Side-chain substitutions in a minibinder for a wheat repeat protein

The target was the pentacotripeptide-repeat region of a PRORP domain-containing protein from Triticum.

Target sequence: MVHNGVQPHVRIYNTLIHGFLTSGQLKEAFRLLKVMRSRGSMPNVVTCSSVMDYLCKHGRIKEAKEIFYSMAVNGQKRDTISYSIMLHGYAIEGSLDTN

Starting binder sequence: GEEEEDEELDEEGAEEMLEQMLEDLGEDFDDEEDEDALFLRRRIRRYANIARRRLSGRRLRRHMRKLQRAVNLIRESMREQRAAQ

Predicted starting complex, target first:
């Protein structure tokens, strides 16, 4: 039902971004994220956490922090999962324990 | 900032930093037995102890300071969410 409260392109982007992240197609995931953000939208909380997790694991903690703060601006609730991802990111930045 | 403050950190100093981080985080929870508080404390302690086993001196201090920054980011976030309610 297209009229059930969520714009179809937002749901599709969330599904695709999450799918690309979990299948390791990171360039495609970030391309769609960039498109979605340029239109003034953000992925849902689950997808945002997945993007943050990837960024932290690849040493891009500044970008993960930007998403973390953007969740607040968009009225999304940051929870212990997002906190744990940021803790992990900071913990591995100066460490060899990346796995 | 000032870059000279990367002094060596011994085991006693690292333990003191860890306890301070845990104490500070605890101040931002309403209930000390809150499951989220317990979960975050366990993870902070785990990361600090891994660092203490693998790093020493100046590298250990830099790692502990970065972990402290993560704790401060979490505390700021929790305060912002409370103020918005």
């Amino acid at each position: 039902m297209v009229h059930n409260g969520v714009q179809p392109h937002v749901r599709i982007y969330n599904t695709l971004i999450h799918g690309f992240l979990t299948s390791g197609q990171l360039k495609e995931a970030f391309r769609l994220l960039k498109v979605m953000r340029s239109r003034g939208s953000m992925p849902n909380v689950v997808t945002c956490s997945s993007v943050m997790d990837y960024l932290c694991k690849h040493g891009r903690i500044k970008e993960a922090k930007e998403i973390f703060y953007s969740m607040a601006v968009n009225g999304q609730k940051r929870d212990t999962i997002s906190y744990s991802i940021m803790l992990h990111g900071y913990a591995i930045e100066g460490s060899l324990d990346t796995n | 900032g000032e870059e000279e403050e990367d002094e060596e950190l011994d085991e006693e100093g690292a333990e003191e930093m860890l306890e301070q981080m845990l104490e500070d985080l605890g101040e931002d929870f309403d209930d000390e037995e809150d499951e989220d508080a317990l979960f975050l404390r366990r993870r902070i302690r785990r990361y600090a102890n891994i660092a203490r086993r693998r790093l020493s001196g100046r590298r250990l201090r830099r790692h502990m300071r970065k972990l402290q920054r993560a704790v401060n980011l979490i505390r700021e976030s929790m305060r912002e969410q409370r103020a918005a309610q």

Nothing was measured in the laboratory, and all structures and effects on binding described here were model predictions.

The first mutant, H63F, left computed binding about where it started. H63, in the binder's third helix, had rested against target A91 and formed a hydrogen bond with its backbone. Phenylalanine could not make that bond, but it kept the contact with A91 and reached target L96. The added nonpolar contact may have offset the polar one that was lost. The starting design remained the baseline.

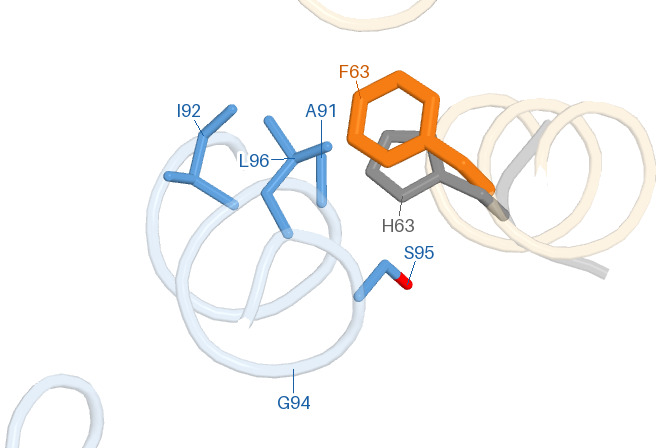
H63F near target A91, G94 and L96, with the old side chain in gray, the new one in orange and target residues in blue. Only one of the repeated predictions is pictured each time, with dashes for its possible hydrogen bonds; a bond that most other predictions lack is treated as absent in the text.

With A70G, computed binding went up. The methyl group of this third-helix alanine had lain against target L87 and Y90, which glycine only grazed. Meanwhile binder R69 gained contact with Y90, and F39 replaced D36 in lying against target T80. Glycine usually costs a helix some stability, so the gain may have come from letting the helix settle differently against the target. This mutant became the baseline.

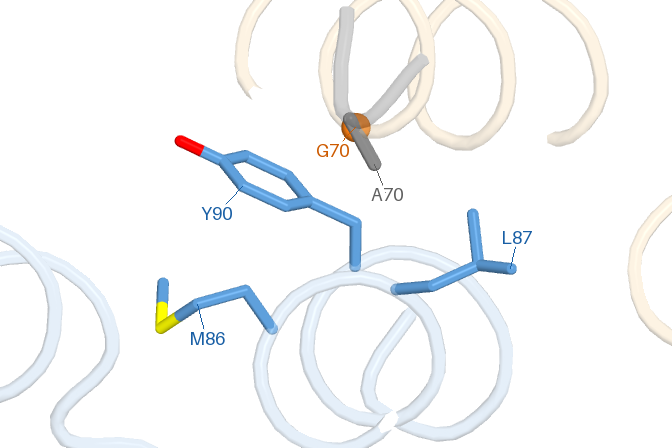
A70G beside target M86, L87 and Y90.

L73R sent computed binding sharply down, and the complex could no longer be modelled with confidence. One helical turn beyond G70, the leucine had sat against target K65, F68 and M86. Arginine brought a long, charged side chain to a largely nonpolar patch with a lysine at its edge. The cost of burying that charge, perhaps with repulsion from K65, was a plausible cause. The substitution was dropped.

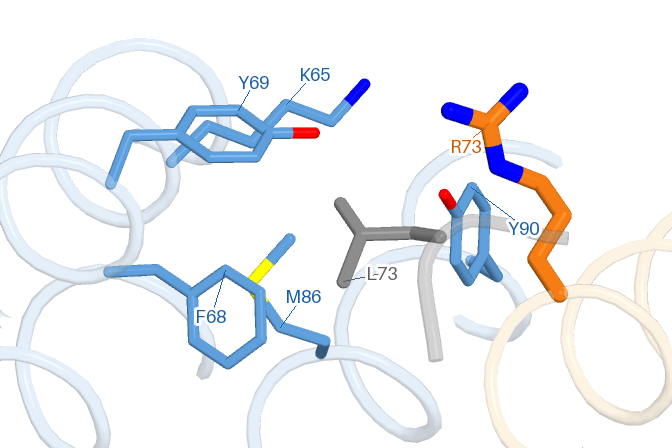
L73R among target K65, F68, Y69, M86 and Y90.

Computed binding went down with Y47N. In the binder's second helix, Y47 had spread across target L87, H88 and A91 while hydrogen bonding to H88. Asparagine still bonded to H88 and added a bond to the backbone of A91, but it lacked the ring's broad contact. Elsewhere, binder S77 lost its hydrogen bonds to target R78 and Y83. Polar bonding at position 47 apparently could not replace the buried surface, and tyrosine was retained.

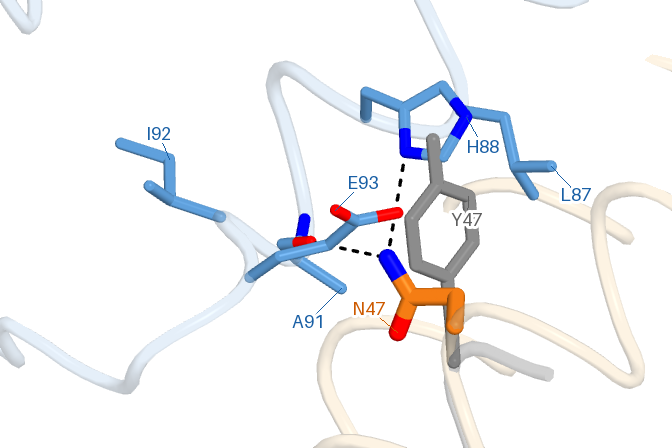
Y47N facing target L87, H88 and A91.

For Y47G+I74E+S77L, computed binding fell steeply, with no reliable placement of the binder. Glycine removed the tyrosine ring altogether. Glutamate put a charge where third-helix I74 had met target Y83 and L87, and leucine could not supply the hydrogen bonds that S77 had made to target R78 and Y83. Any of these could have been harmful, and the baseline kept none of them.

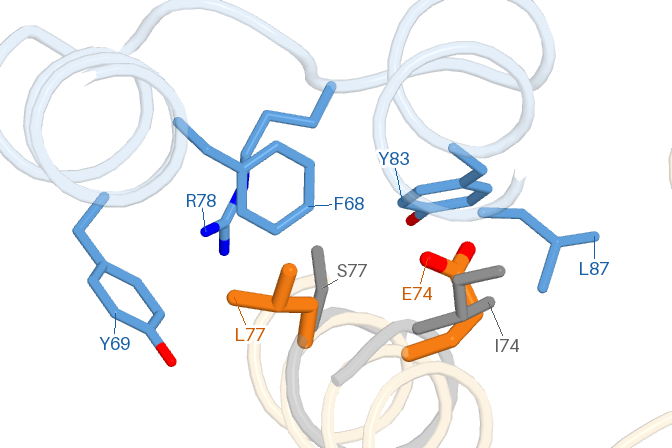
I74E and S77L laid onto the baseline's pose, with target F68, R78, Y83 and L87.

D36N+R43Q+Y47L, all in the second helix, brought computed binding down. N36 touched target T80 without the hydrogen bond of D36, and Q43 only brushed target S84, to which R43 had been bonded. L47 covered the same target residues as tyrosine and reached I92 as well, but could not hydrogen bond to H88. Together with Y47N, this suggested that position 47 benefited from both bulk and a polar group, although leucine was not tested alone. The baseline was unchanged.

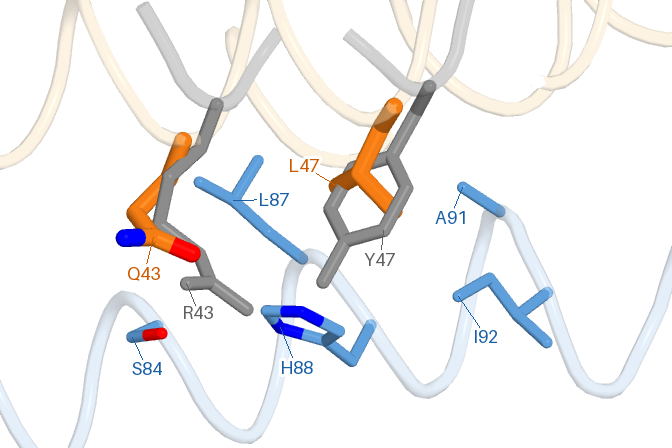
Y47L and R43Q opposite target S84, L87, H88, A91 and I92.

A large drop in computed binding followed L40E+L73M+E76L, and the model found no dependable arrangement of the two chains. Second-helix L40 had rested on target T80 and Y83, where glutamate would probably have been partly shielded from water. Methionine kept position 73 nonpolar but changed its shape, while E76 had only skimmed target Y69. The new charge was a reasonable suspect, but the effects could not be separated, and the mutant was discarded.

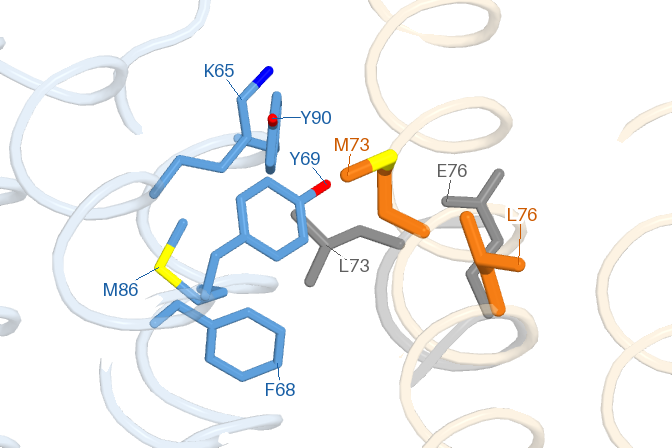
L73M and E76L laid onto the baseline's pose, near target K65, F68, Y69 and M86.

I44Y+L73I+Q81R also took computed binding far down and left the binder's position uncertain. Tyrosine demanded more room where second-helix I44 had touched target L87. Isoleucine, which branches closer to the backbone than leucine, may have fitted poorly against target F68 and M86. Near the end of the third helix, Q81 had bonded to target Y83 and the backbone of R78, so arginine there risked placing like charges together. None was carried forward.

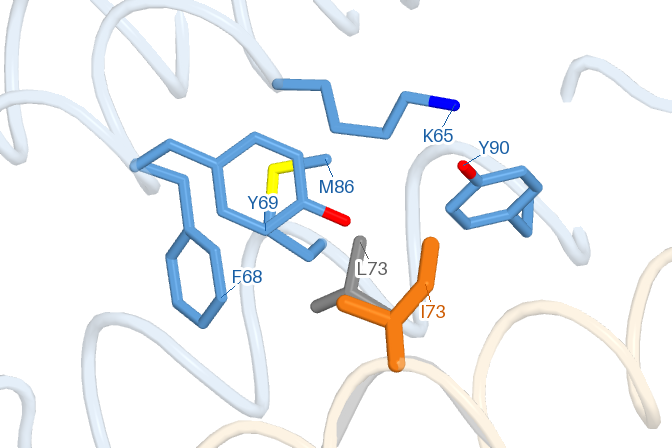
L73I laid onto the baseline's pose, with target K65, F68, Y69, M86 and Y90.

Computed binding went up with H63F+K66H+R69P, all in the third helix. F63 lay against target A91 and G94. H66 met target E93 and G94, whereas the lysine had made only glancing contact with Y90 and G94. P69 kept the arginine's contact with target Y90, even though proline tends to bend a helix. The gain came despite the loss of hydrogen bonds from binder D36, R43 and S77. H63F alone had been neutral in the starting design, and no single substitution could be credited here. All three entered the baseline.

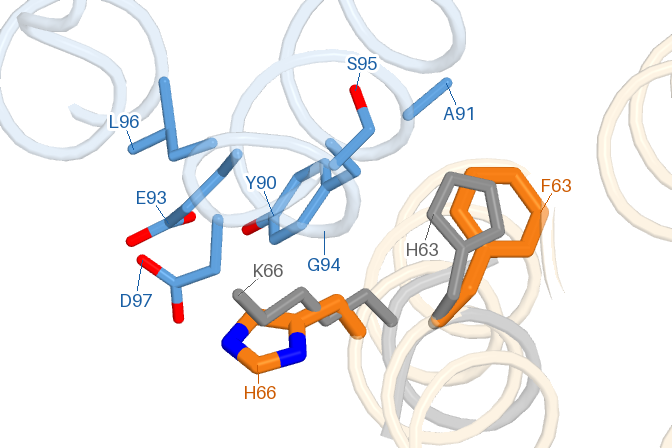
H63F and K66H beside target Y90, A91, E93, G94 and D97.

With L40H+P69G+Q81I, computed binding went down heavily, and no trustworthy complex emerged. L40 by then had little contact with the target, only skimming L87. Glycine removed the proline ring from target Y90 and put two glycines side by side, which may have loosened the third helix. Isoleucine could not reproduce the hydrogen bond from Q81 to the backbone of target R78. The cause remained unresolved, and the baseline stood.

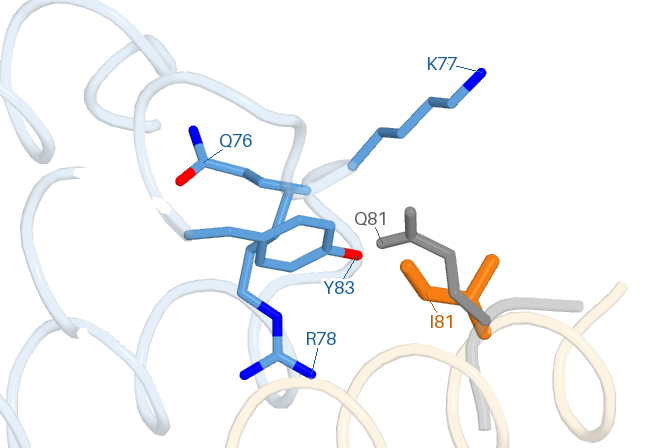
Q81I laid onto the baseline's pose, next to target Q76, K77, R78 and Y83.

I74V made no appreciable difference to computed binding. Valine, shorter by one carbon but similarly branched, still reached target Y83 and L87, although binder L67 lost its contact with L87. The site seemed to tolerate a slightly smaller aliphatic side chain. Isoleucine stayed in the baseline.

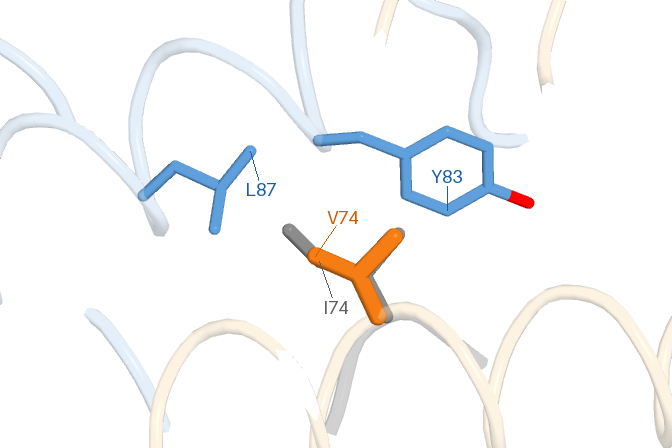
I74V against target Y83 and L87.

Y47A+G70A+I74F produced a steep fall in computed binding, with no convincing docked structure. Alanine gave up the tyrosine's ring and its bond to target H88, G70A undid the earlier favorable substitution, and phenylalanine put a rigid ring where isoleucine or valine had fitted. All three positions bordered target L87, so the mutant may have opened a gap on one side of that residue while crowding the other. It was set aside.

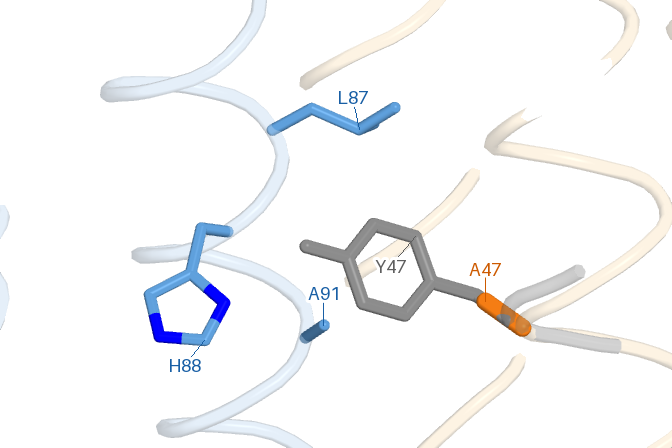
Y47A laid onto the baseline's pose, with target L87, H88 and A91.

L25I+H66K+S77D moved computed binding up. Position 25, in the first helix, had no lasting contact with the target as either residue. The restored K66 lay along target G94 and D97 and formed a salt bridge with D97. D77 kept the serine's contact with target F68, turned its hydrogen bond with R78 into a salt bridge, and bonded to Y83, as binder Q81 now did again. Complementary charges at both ends of the interface were a likely explanation, though their separate shares were unknown. This mutant became the baseline.

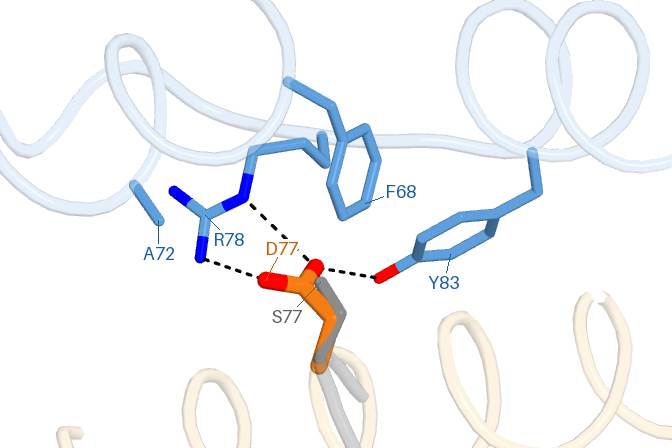
S77D with target F68, A72, R78 and Y83.

After Q81E, computed binding was essentially unchanged. Glutamine had lain against target R78 and hydrogen bonded to its backbone and to Y83, whereas glutamate made only faint contact with K77, R78 and Y83. The contacts did not explain why this cost so little, although general attraction to the target's basic loop may have compensated. Q81 was kept.

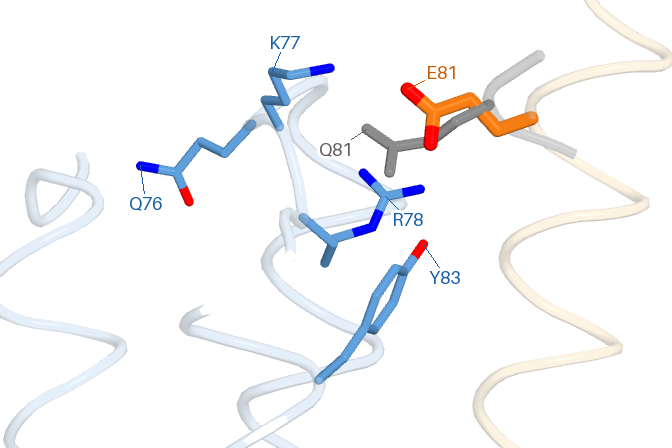
Q81E near target Q76, K77, R78 and Y83.

Computed binding went far down with K66R+I74Y+D77S, and the binder could not be placed with any certainty. Arginine preserved the positive charge that had paired with target D97. Serine gave up the salt bridge to target R78, but earlier baselines had docked with serine there. Suspicion therefore fell on the bulky tyrosine beside target Y83 and L87, in keeping with the mutant containing I74F, though neither ring was tested alone. The baseline was retained.

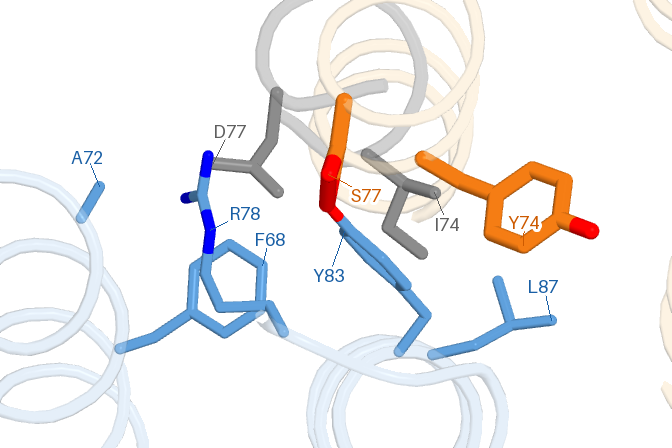
D77S and I74Y with target F68, A72, R78, Y83 and L87.

I44A+L55N+R59Q left computed binding roughly level. I44 now only grazed target L87, as did the alanine that replaced it. L55, in a binder loop, had just brushed target T98, and asparagine made no persistent contact. R59 in the third helix had rested on T98, which glutamine scarcely reached. These marginal contacts appeared to contribute little, and the substitutions were not adopted.

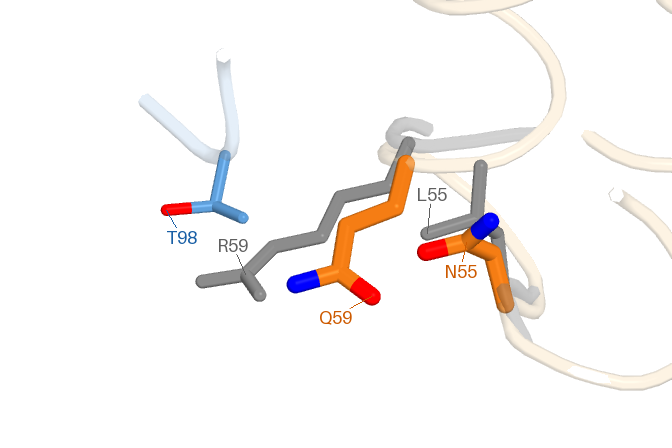
R59Q and L55N near target T98.

The best design was therefore the baseline established by L25I+H66K+S77D. It differed from the start by L25I+H63F+R69P+A70G+S77D, with position 66 back to its original lysine. Its computed binding was far above that of the starting design, and its interface was modelled with confidence.

Final binder sequence: GEEEEDEELDEEGAEEMLEQMLEDIGEDFDDEEDEDALFLRRRIRRYANIARRRLSGRRLRRFMRKLQPGVNLIREDMREQRAAQ

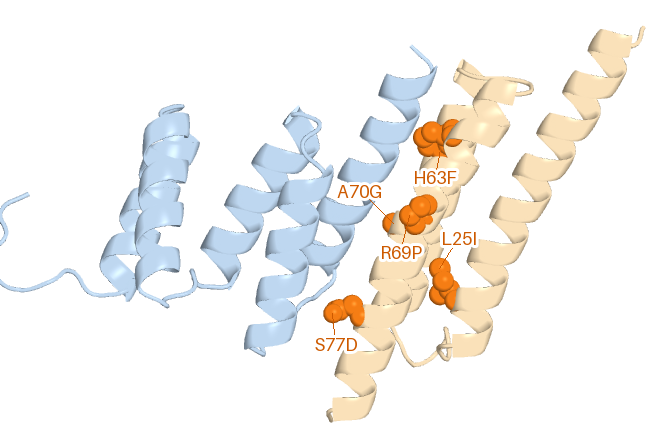
The whole final complex, with the target in pale blue, the binder in pale orange and side chains that differ from the start as orange spheres.

The predictions favored a binder with a closely fitted nonpolar center and complementary charges on either side. At the center, they favored tyrosine at binder position 47 to cover target L87, H88 and A91 and bond to H88, leucine at 73 against target F68 and M86, and isoleucine or valine at 74 against target Y83 and L87. Glycine was preferred to alanine at 70. In the best combination, binder F63, L67 and P69 covered the surface around target Y90 and A91, while K66 paired with target D97 and D77 with target R78. Positions 44, 55 and 59 tolerated smaller or polar residues, and 81 accepted glutamine or glutamate.

The clearest things to avoid, according to the predictions, were arginine at binder position 73 and a small side chain in place of Y47. Evidence from combined substitutions also argued, less firmly, against other replacements for L73, a charge or an aromatic ring at 74, and replacing L40 with a charged or polar residue.